# A minibinder against a DUF1893 domain-containing protein

The starting design was a helical minibinder of 80 residues, set against a DUF1893 domain-containing protein from an Armatimonadota bacterium.

Target sequence: MQSAVEPSDVELARAERERRKLRLAIVRDGQLLVTGERGGVADLLEALRRPEVDLAGASLSDRVVGRAAAMLARCAGIAAVQAGVLSEPAAEALAAGGIAYSAERRVPRILNRTGDDLCPLERLSLEQSDPQECRRAVEAFVAAMASRPPSSEPSV

Starting design: DEEEEEFEEFLRELFEAKKNAEEKGFNPENVFYLYLVDFTKEELEEFLEFVEERIESLGEEAREFFEIIAEIVREFLRQQ

Predicted structure:
Amino acid sequence: MQSAVEPSDVELARAERERRKLRLAIVRDGQLLVTGERGGVADLLEALRRPEVDLAGASLSDRVVGRAAAMLARCAGIAAVQAGVLSEPAAEALAAGGIAYSAERRVPRILNRTGDDLCPLERLSLEQSDPQECRRAVEAFVAAMASRPPSSEPSV
Amino acid sequence: DEEEEEFEEFLRELFEAKKNAEEKGFNPENVFYLYLVDFTKEELEEFLEFVEERIESLGEEAREFFEIIAEIVREFLRQQ
């Protein structure tokens, strides 16, 4: 089926993410600004740190959007999010930031893959109401994880 | 073969995650969605076929769970 109108930035971000088999894609004004293949928030956090990358008004597509990713999207000034899996706390954070969103699946919380606890970033982000403070907590967590002995699966 | 052994291991891991989730009061289906987003359509079709071929040989608790997983995969594939 073909649309009679040009795809929105969020539709393009989803299409590019799927076509390229990425975890993350960010589009603004029809141009792909950021791609990511890493799990969690690593690629989004890296994009936020680059002074030459302006994400304000961009649209984001990600396989999994938990509350940490949602709060980072607010810090970035993202206008729209499409998610494969979206947690309810993430949806609340996006709505509070005025960010339009859609999801293929809604879940109450992002769990870890062994099922016995929340994803650590989800748990951490639930304690943070301010997006900038949440970003700082996420940055601290990621930095702490980078100093651990290496493993093929850093989270359970 | 090696592919079948890998799927058998995945079913065991997923069933263990199901038990862990239930012990903590979580919905075990929510763990599966995290794996689902990492599969290609072709991989999901192969996984579904593998599950359907074995579902009657599973114990009752596992059969009930994997019937739910199979339906999740079928619904996801219909949306593609």

The binder's first helix and the following loop lay along the target's L111 to L118 loop. Its second helix ran past the target's V107 and V64 toward R23, R63 and R113, whose positive charges paired with binder D38.

All the structures and shifts in binding here came from computation, with nothing measured. Each design was compared with the best so far, called the reference.

## L to Q at position 34, T to D at position 40

This design ranked better and became the reference. In the second helix, L34 had rested on the target's V64 and L111; Q34 lay against I110 and hydrogen-bonded to the backbone of L111. Loop residue T40 had only grazed the target's K21, whereas D40 formed a salt bridge with it. Either new polar partnership could explain the gain.

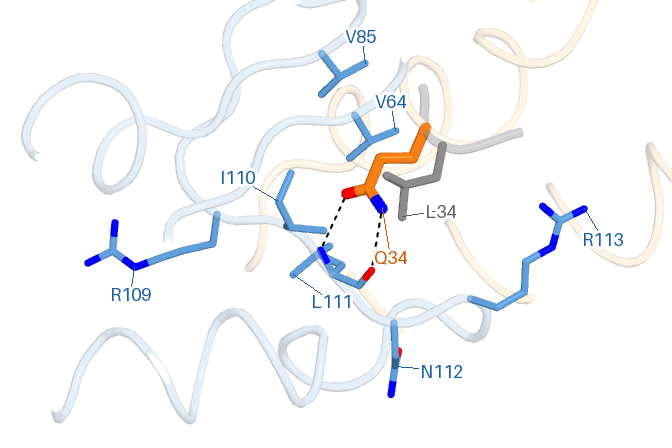
L to Q at position 34 near target V64, I110 and L111, with the old side chain gray, the new orange and the target blue. Throughout, dashed lines are the polar contacts of just the one model drawn; the text counts only contacts that most of the models share.

## A to L at position 17, F to Y at position 26

The pair ranked far worse. A17, in the first helix, had sat against the target's T114, which the bulkier leucine hardly reached. At loop position 26, tyrosine kept the target's L111, D116 and D117 but lost L118. An added hydroxyl may suit that partly greasy patch poorly.

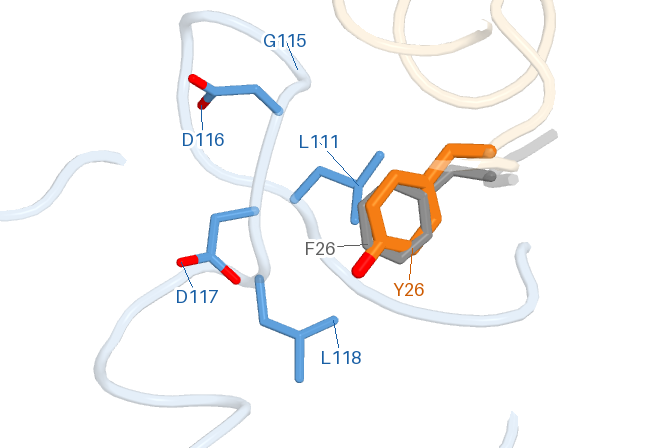
F to Y at position 26, beside target L111 and D116 to L118.

## K to R at position 24, F to L at position 26

Predicted binding was far weaker, and no reliable placement emerged. Binder K24 had leaned on the target's D116, next to F26. Arginine preserved the charge and leucine the hydrophobicity, so shape may have mattered.

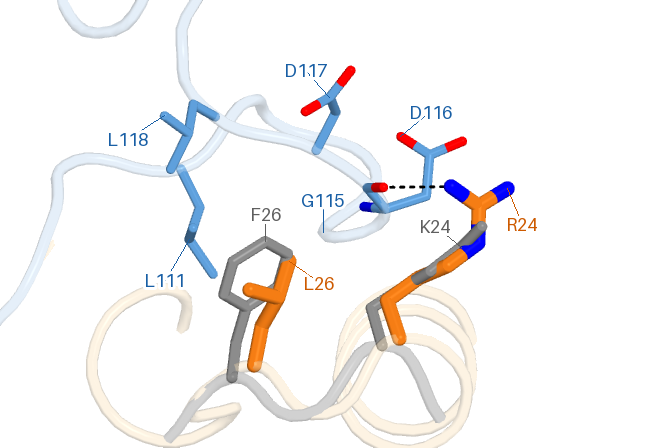
K to R at position 24 and F to L at position 26, near target L111 and G115 to L118.

## F to L at position 26, Y to V at position 35

These replacements ranked far worse. L26 fell short of the target's L118. Y35, on the second helix, had packed against and hydrogen-bonded to the target's R113, while valine made no lasting contact. Both smaller side chains gave up reach, a plausible cause.

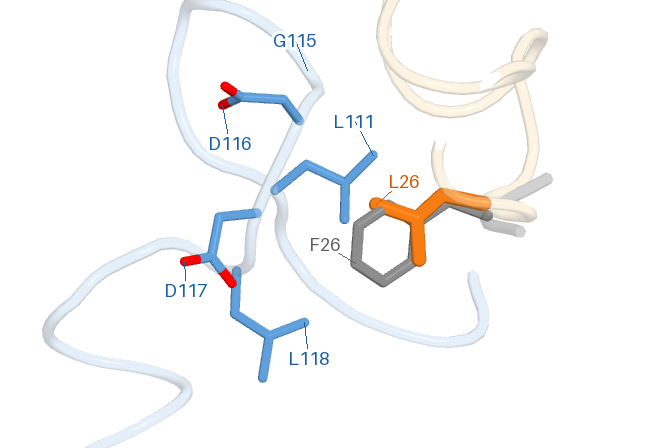
F to L at position 26, facing target L111 and D116 to L118.

## V to H at position 37, D to Q at position 38

Here the design was predicted to bind far more weakly. V37 had nestled against the target's R63, G84 and V85; histidine hydrogen-bonded to the G84 backbone and reached E104 but left R63. Neutral Q38 gave up the salt bridges to the target's R23 and R63, with little packing in return.

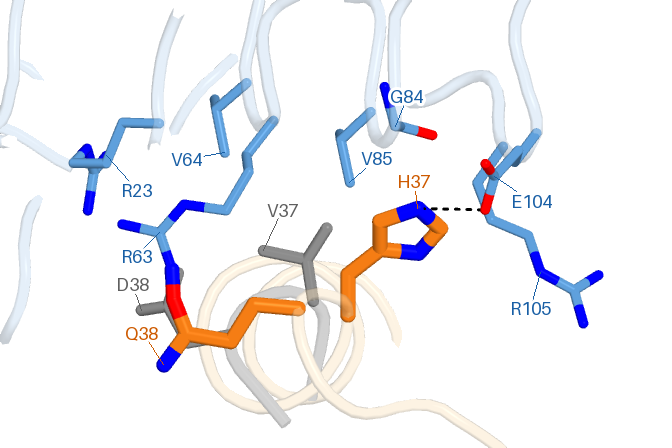
V to H at position 37 and D to Q at position 38, around target R23, R63, G84 and V85.

## N to F at position 20, A to S at position 21

This combination ranked worse. Phenylalanine still touched the target's D116 but could not repeat N20's hydrogen bond to the T114 backbone, a possible reason for the decline. S21 hydrogen-bonded to the target's G115 backbone, replacing alanine's backbone-to-backbone link.

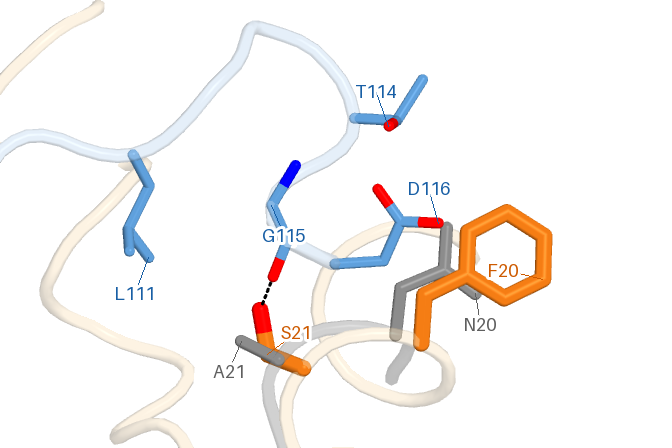
N to F at position 20 and A to S at position 21, along target T114 to D116.

## E to V at position 13, A to S at position 21, D to L at position 38

Together these were predicted to bind more tightly, making a new reference. V13 dropped a salt bridge to the target's R113. S21 kept the backbone link to the target's G115 and added a side-chain hydrogen bond. L38 traded salt bridges for packing on the target's R23 and R63, whose long arginine stems can accommodate hydrophobic neighbours. No replacement could be credited alone.

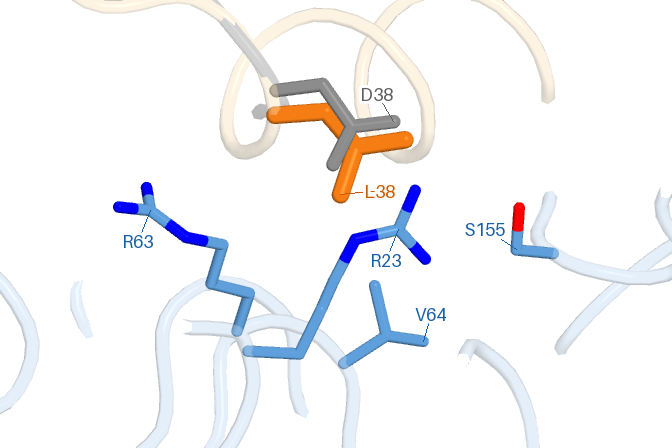
D to L at position 38, beside target R23, R63 and V64.

## E to Q at position 16, Y to M at position 33

The ranking hardly moved, and the reference stayed. E16 had only brushed the target's T114, and Q16 made no stable contact. On the second helix, methionine covered the target's R105 and V107 as tyrosine had, suggesting that a ring was unnecessary.

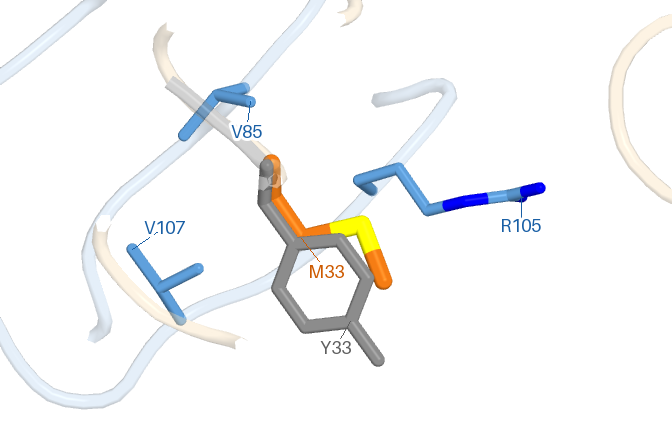
Y to M at position 33, near target V85, R105 and V107.

## S to Q at position 21, V to L at position 37

This design ranked far worse and had no trustworthy pose. Both replacements enlarged residues lying close to the target, S21 at G115 and V37 at R63, G84 and V85. Crowding was possible but could not be confirmed.

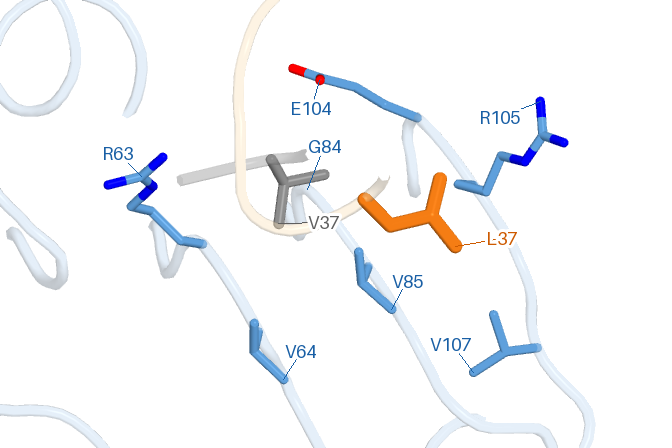
V to L at position 37, near target R63, G84 and V85.

## K to L at position 24, Y to F at position 35

The prediction was for far weaker binding, with the binder's placement uncertain. Leucine removed a positive charge beside the target's acidic D116. Phenylalanine removed the hydroxyl from Y35, which in this reference only skimmed the target's R113.

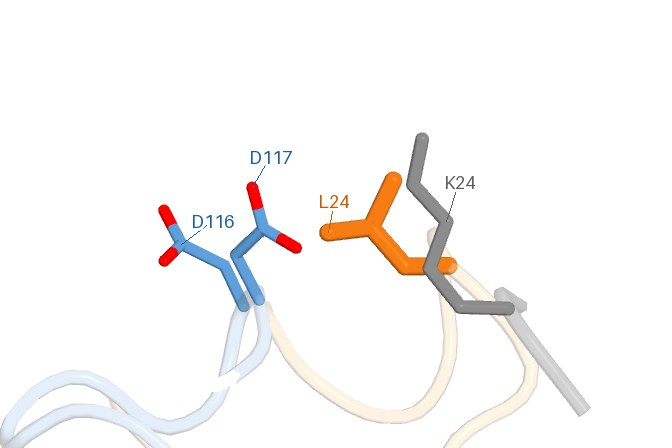
K to L at position 24, beside target D116 and D117.

## K to M at position 24, Q to T at position 34, F to W at position 39

The trio ranked far worse, without a dependable pose. Methionine removed the charge near the target's D116, threonine shortened the side chain that had reached the target's L111 backbone, and tryptophan enlarged a loop residue grazing the target's R63. Their effects could not be separated.

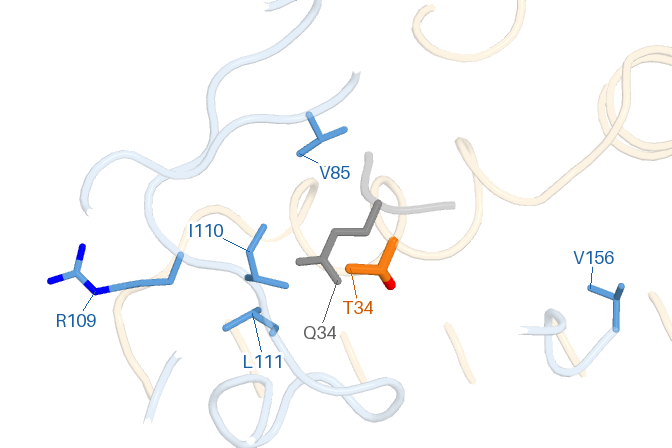
Q to T at position 34, near target R109, I110 and L111.

## A to E at position 17, V to T at position 37

This one ranked far worse and docked differently. E17 paired with the target's R109 and touched L111, away from alanine's place by R113 to G115. T37 met the target's R23, R63 and V64, leaving G84 and V85. The new salt bridge apparently did not repay the rearrangement.

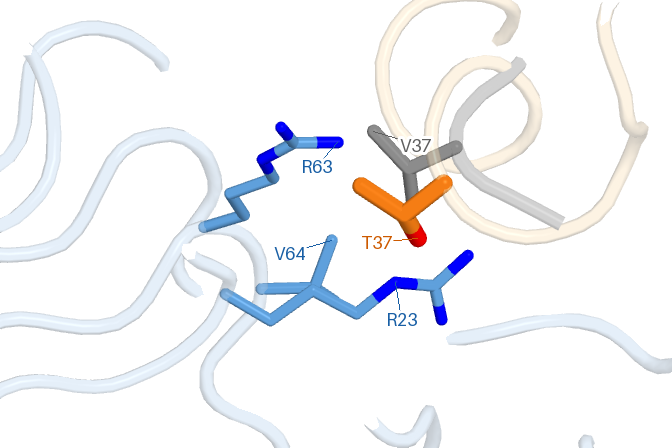
V to T at position 37 near target R23, R63 and V64, with the old binder laid onto the new pose.

## N to D at position 27, L to K at position 44

The design ranked better and took over as reference. Loop position 27 had no steady target contact before or after. K44, in the third helix, put a positive charge near the target's R63, normally unfavourable. Elsewhere, binder Y35 regained its hydrogen bond to the target's R113 backbone, but the replacements' own contacts did not explain the gain.

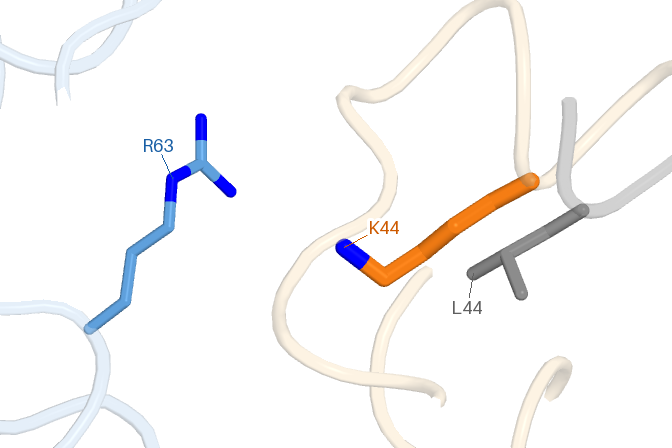
L to K at position 44, near target R63.

## Q to E at position 34, Y to E at position 35, K to I at position 44

These ranked far worse, leaving no credible pose. I44 removed the like charge by the target's R63. However, glutamate lacks the amide with which Q34 could donate a hydrogen bond to the target's L111 backbone, and the ring that Y35 laid on R113.

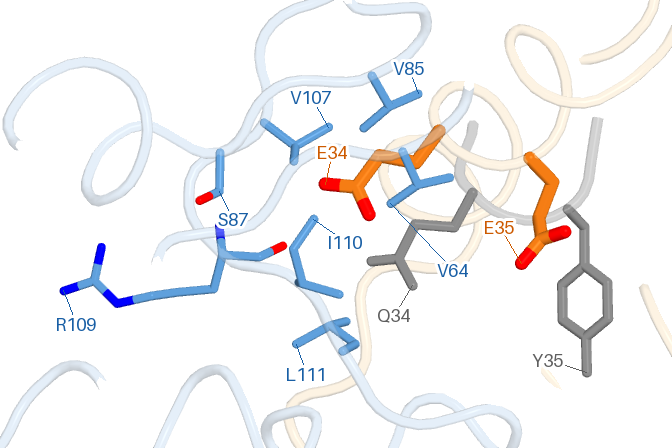
Q to E at position 34 and Y to E at position 35 near target R109 to L111, with the variant laid onto the earlier design's pose.

## Q to E at position 34, V to L at position 37, L to M at position 38

Binding was predicted to be far weaker, and the pose was unresolved. Position 34 lost its donor for the target's L111 backbone, while the side chains packed around the target's R63 changed shape. Any of these might have unsettled the second helix.

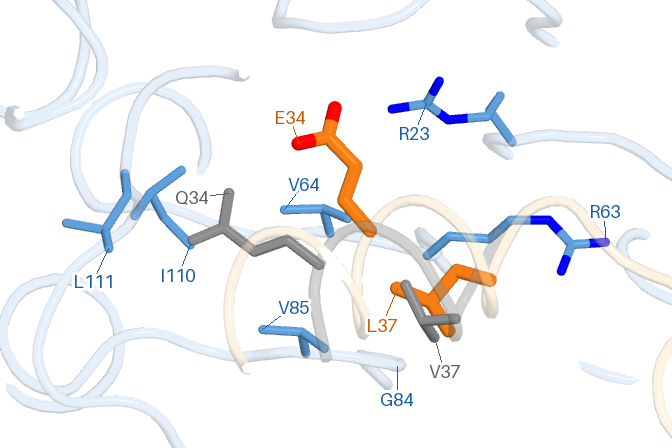
Q to E at position 34 and V to L at position 37 near target R63, V85 and L111, with the variant laid onto the earlier design's pose.

## A to E at position 17, F to L at position 39

This pairing ranked far worse, with no convincing placement. Glutamate put bulk and charge where alanine had lightly touched the target's R113 to G115. F39 had bonded to the target's R63 through its backbone, so leucine's effect was unclear.

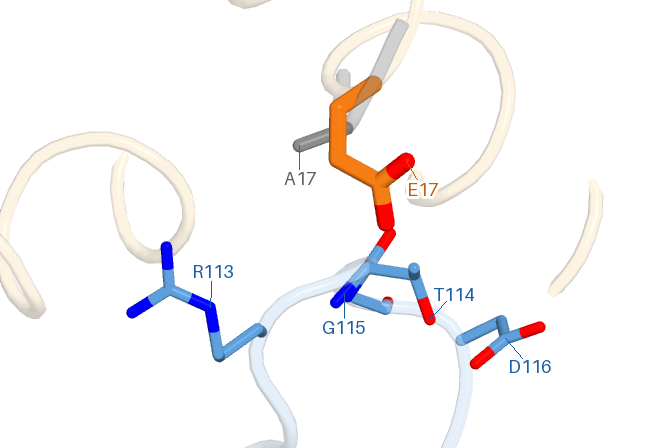
A to E at position 17 near target R113 to D116, with the variant laid onto the earlier design's pose.

## Y to A at position 33, V to M at position 37

Predicted binding was about level, so the reference stood. Alanine still touched the target's R105 but lost tyrosine's hydrogen bond there and its contact with V107. Flexible methionine kept valine's contacts and reached the target's E104, perhaps compensating.

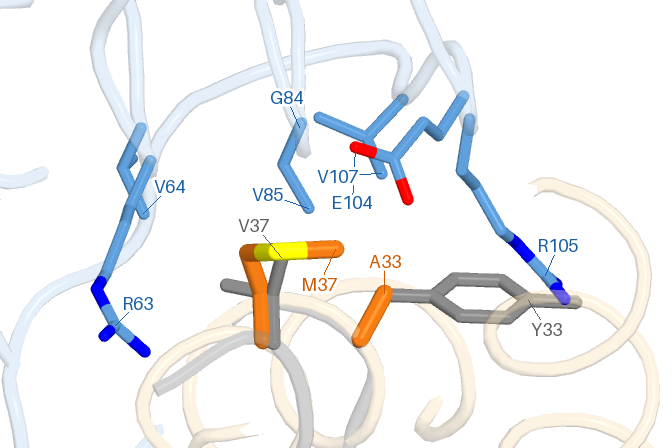
Y to A at position 33 and V to M at position 37, near target R63, V85, R105 and V107.

## Y to I at position 33, E to D at position 75

The design ranked about the same and was not kept. Isoleucine lost the hydrogen bond to the target's R105 but packed on V85, R105 and V107. In the fourth helix, D75 formed a salt bridge with the target's R105, which glutamate had scarcely touched, for no net gain.

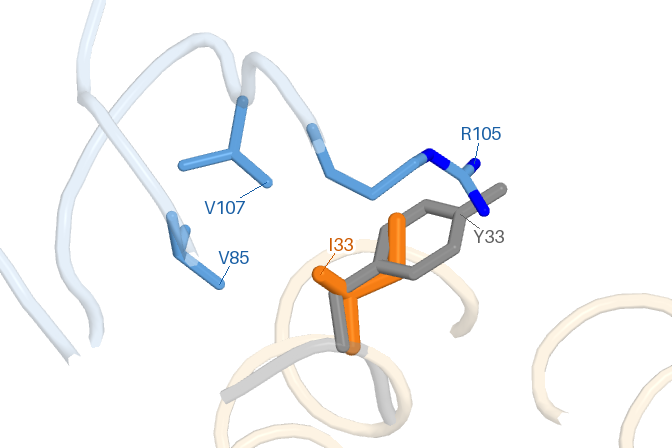
Y to I at position 33, beside target V85, R105 and V107.

## What the predictions favored

The best design overall carried V13, S21, D27, Q34, L38, D40 and K44. It ranked far better than the start, with a confidently predicted interface.

Final design: DEEEEEFEEFLRVLFEAKKNSEEKGFDPENVFYQYLVLFDKEEKEEFLEFVEERIESLGEEAREFFEIIAEIVREFLRQQ

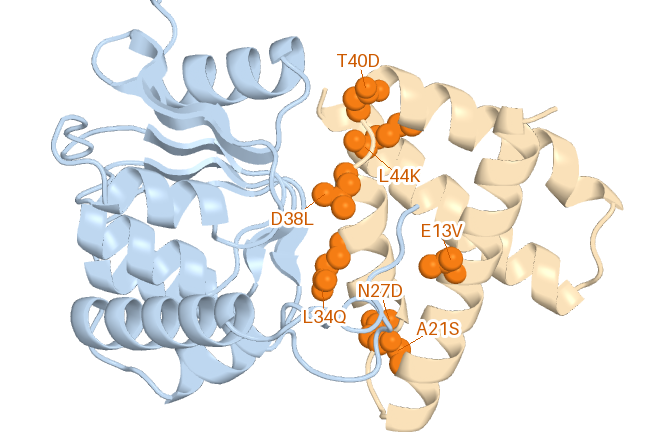
The final complex, with the target pale blue, the binder pale orange and side chains differing from the start as orange spheres.

Since replacements came in groups, these preferences remained inferences. Along the target's L111 to D117 loop, the predictions favored binder side chains able to hydrogen-bond to backbone: N20, small S21, Q34 and Y35. Beside them, they favored a small residue at 17, lysine at 24 and phenylalanine at 26.

Around the target's R23, R63 and V85, they favored hydrophobic packing from valine or methionine at binder position 37 and leucine at 38, with acidic D40 and E42 facing the target's K21. Binder F76 and Q79 added contacts around the target's E104, while position 33 tolerated varied side chains.

The predictions argued against designs that enlarged position 17, replaced K24, F26 or Y35, put glutamate or threonine at 34, or put leucine or a polar residue at 37.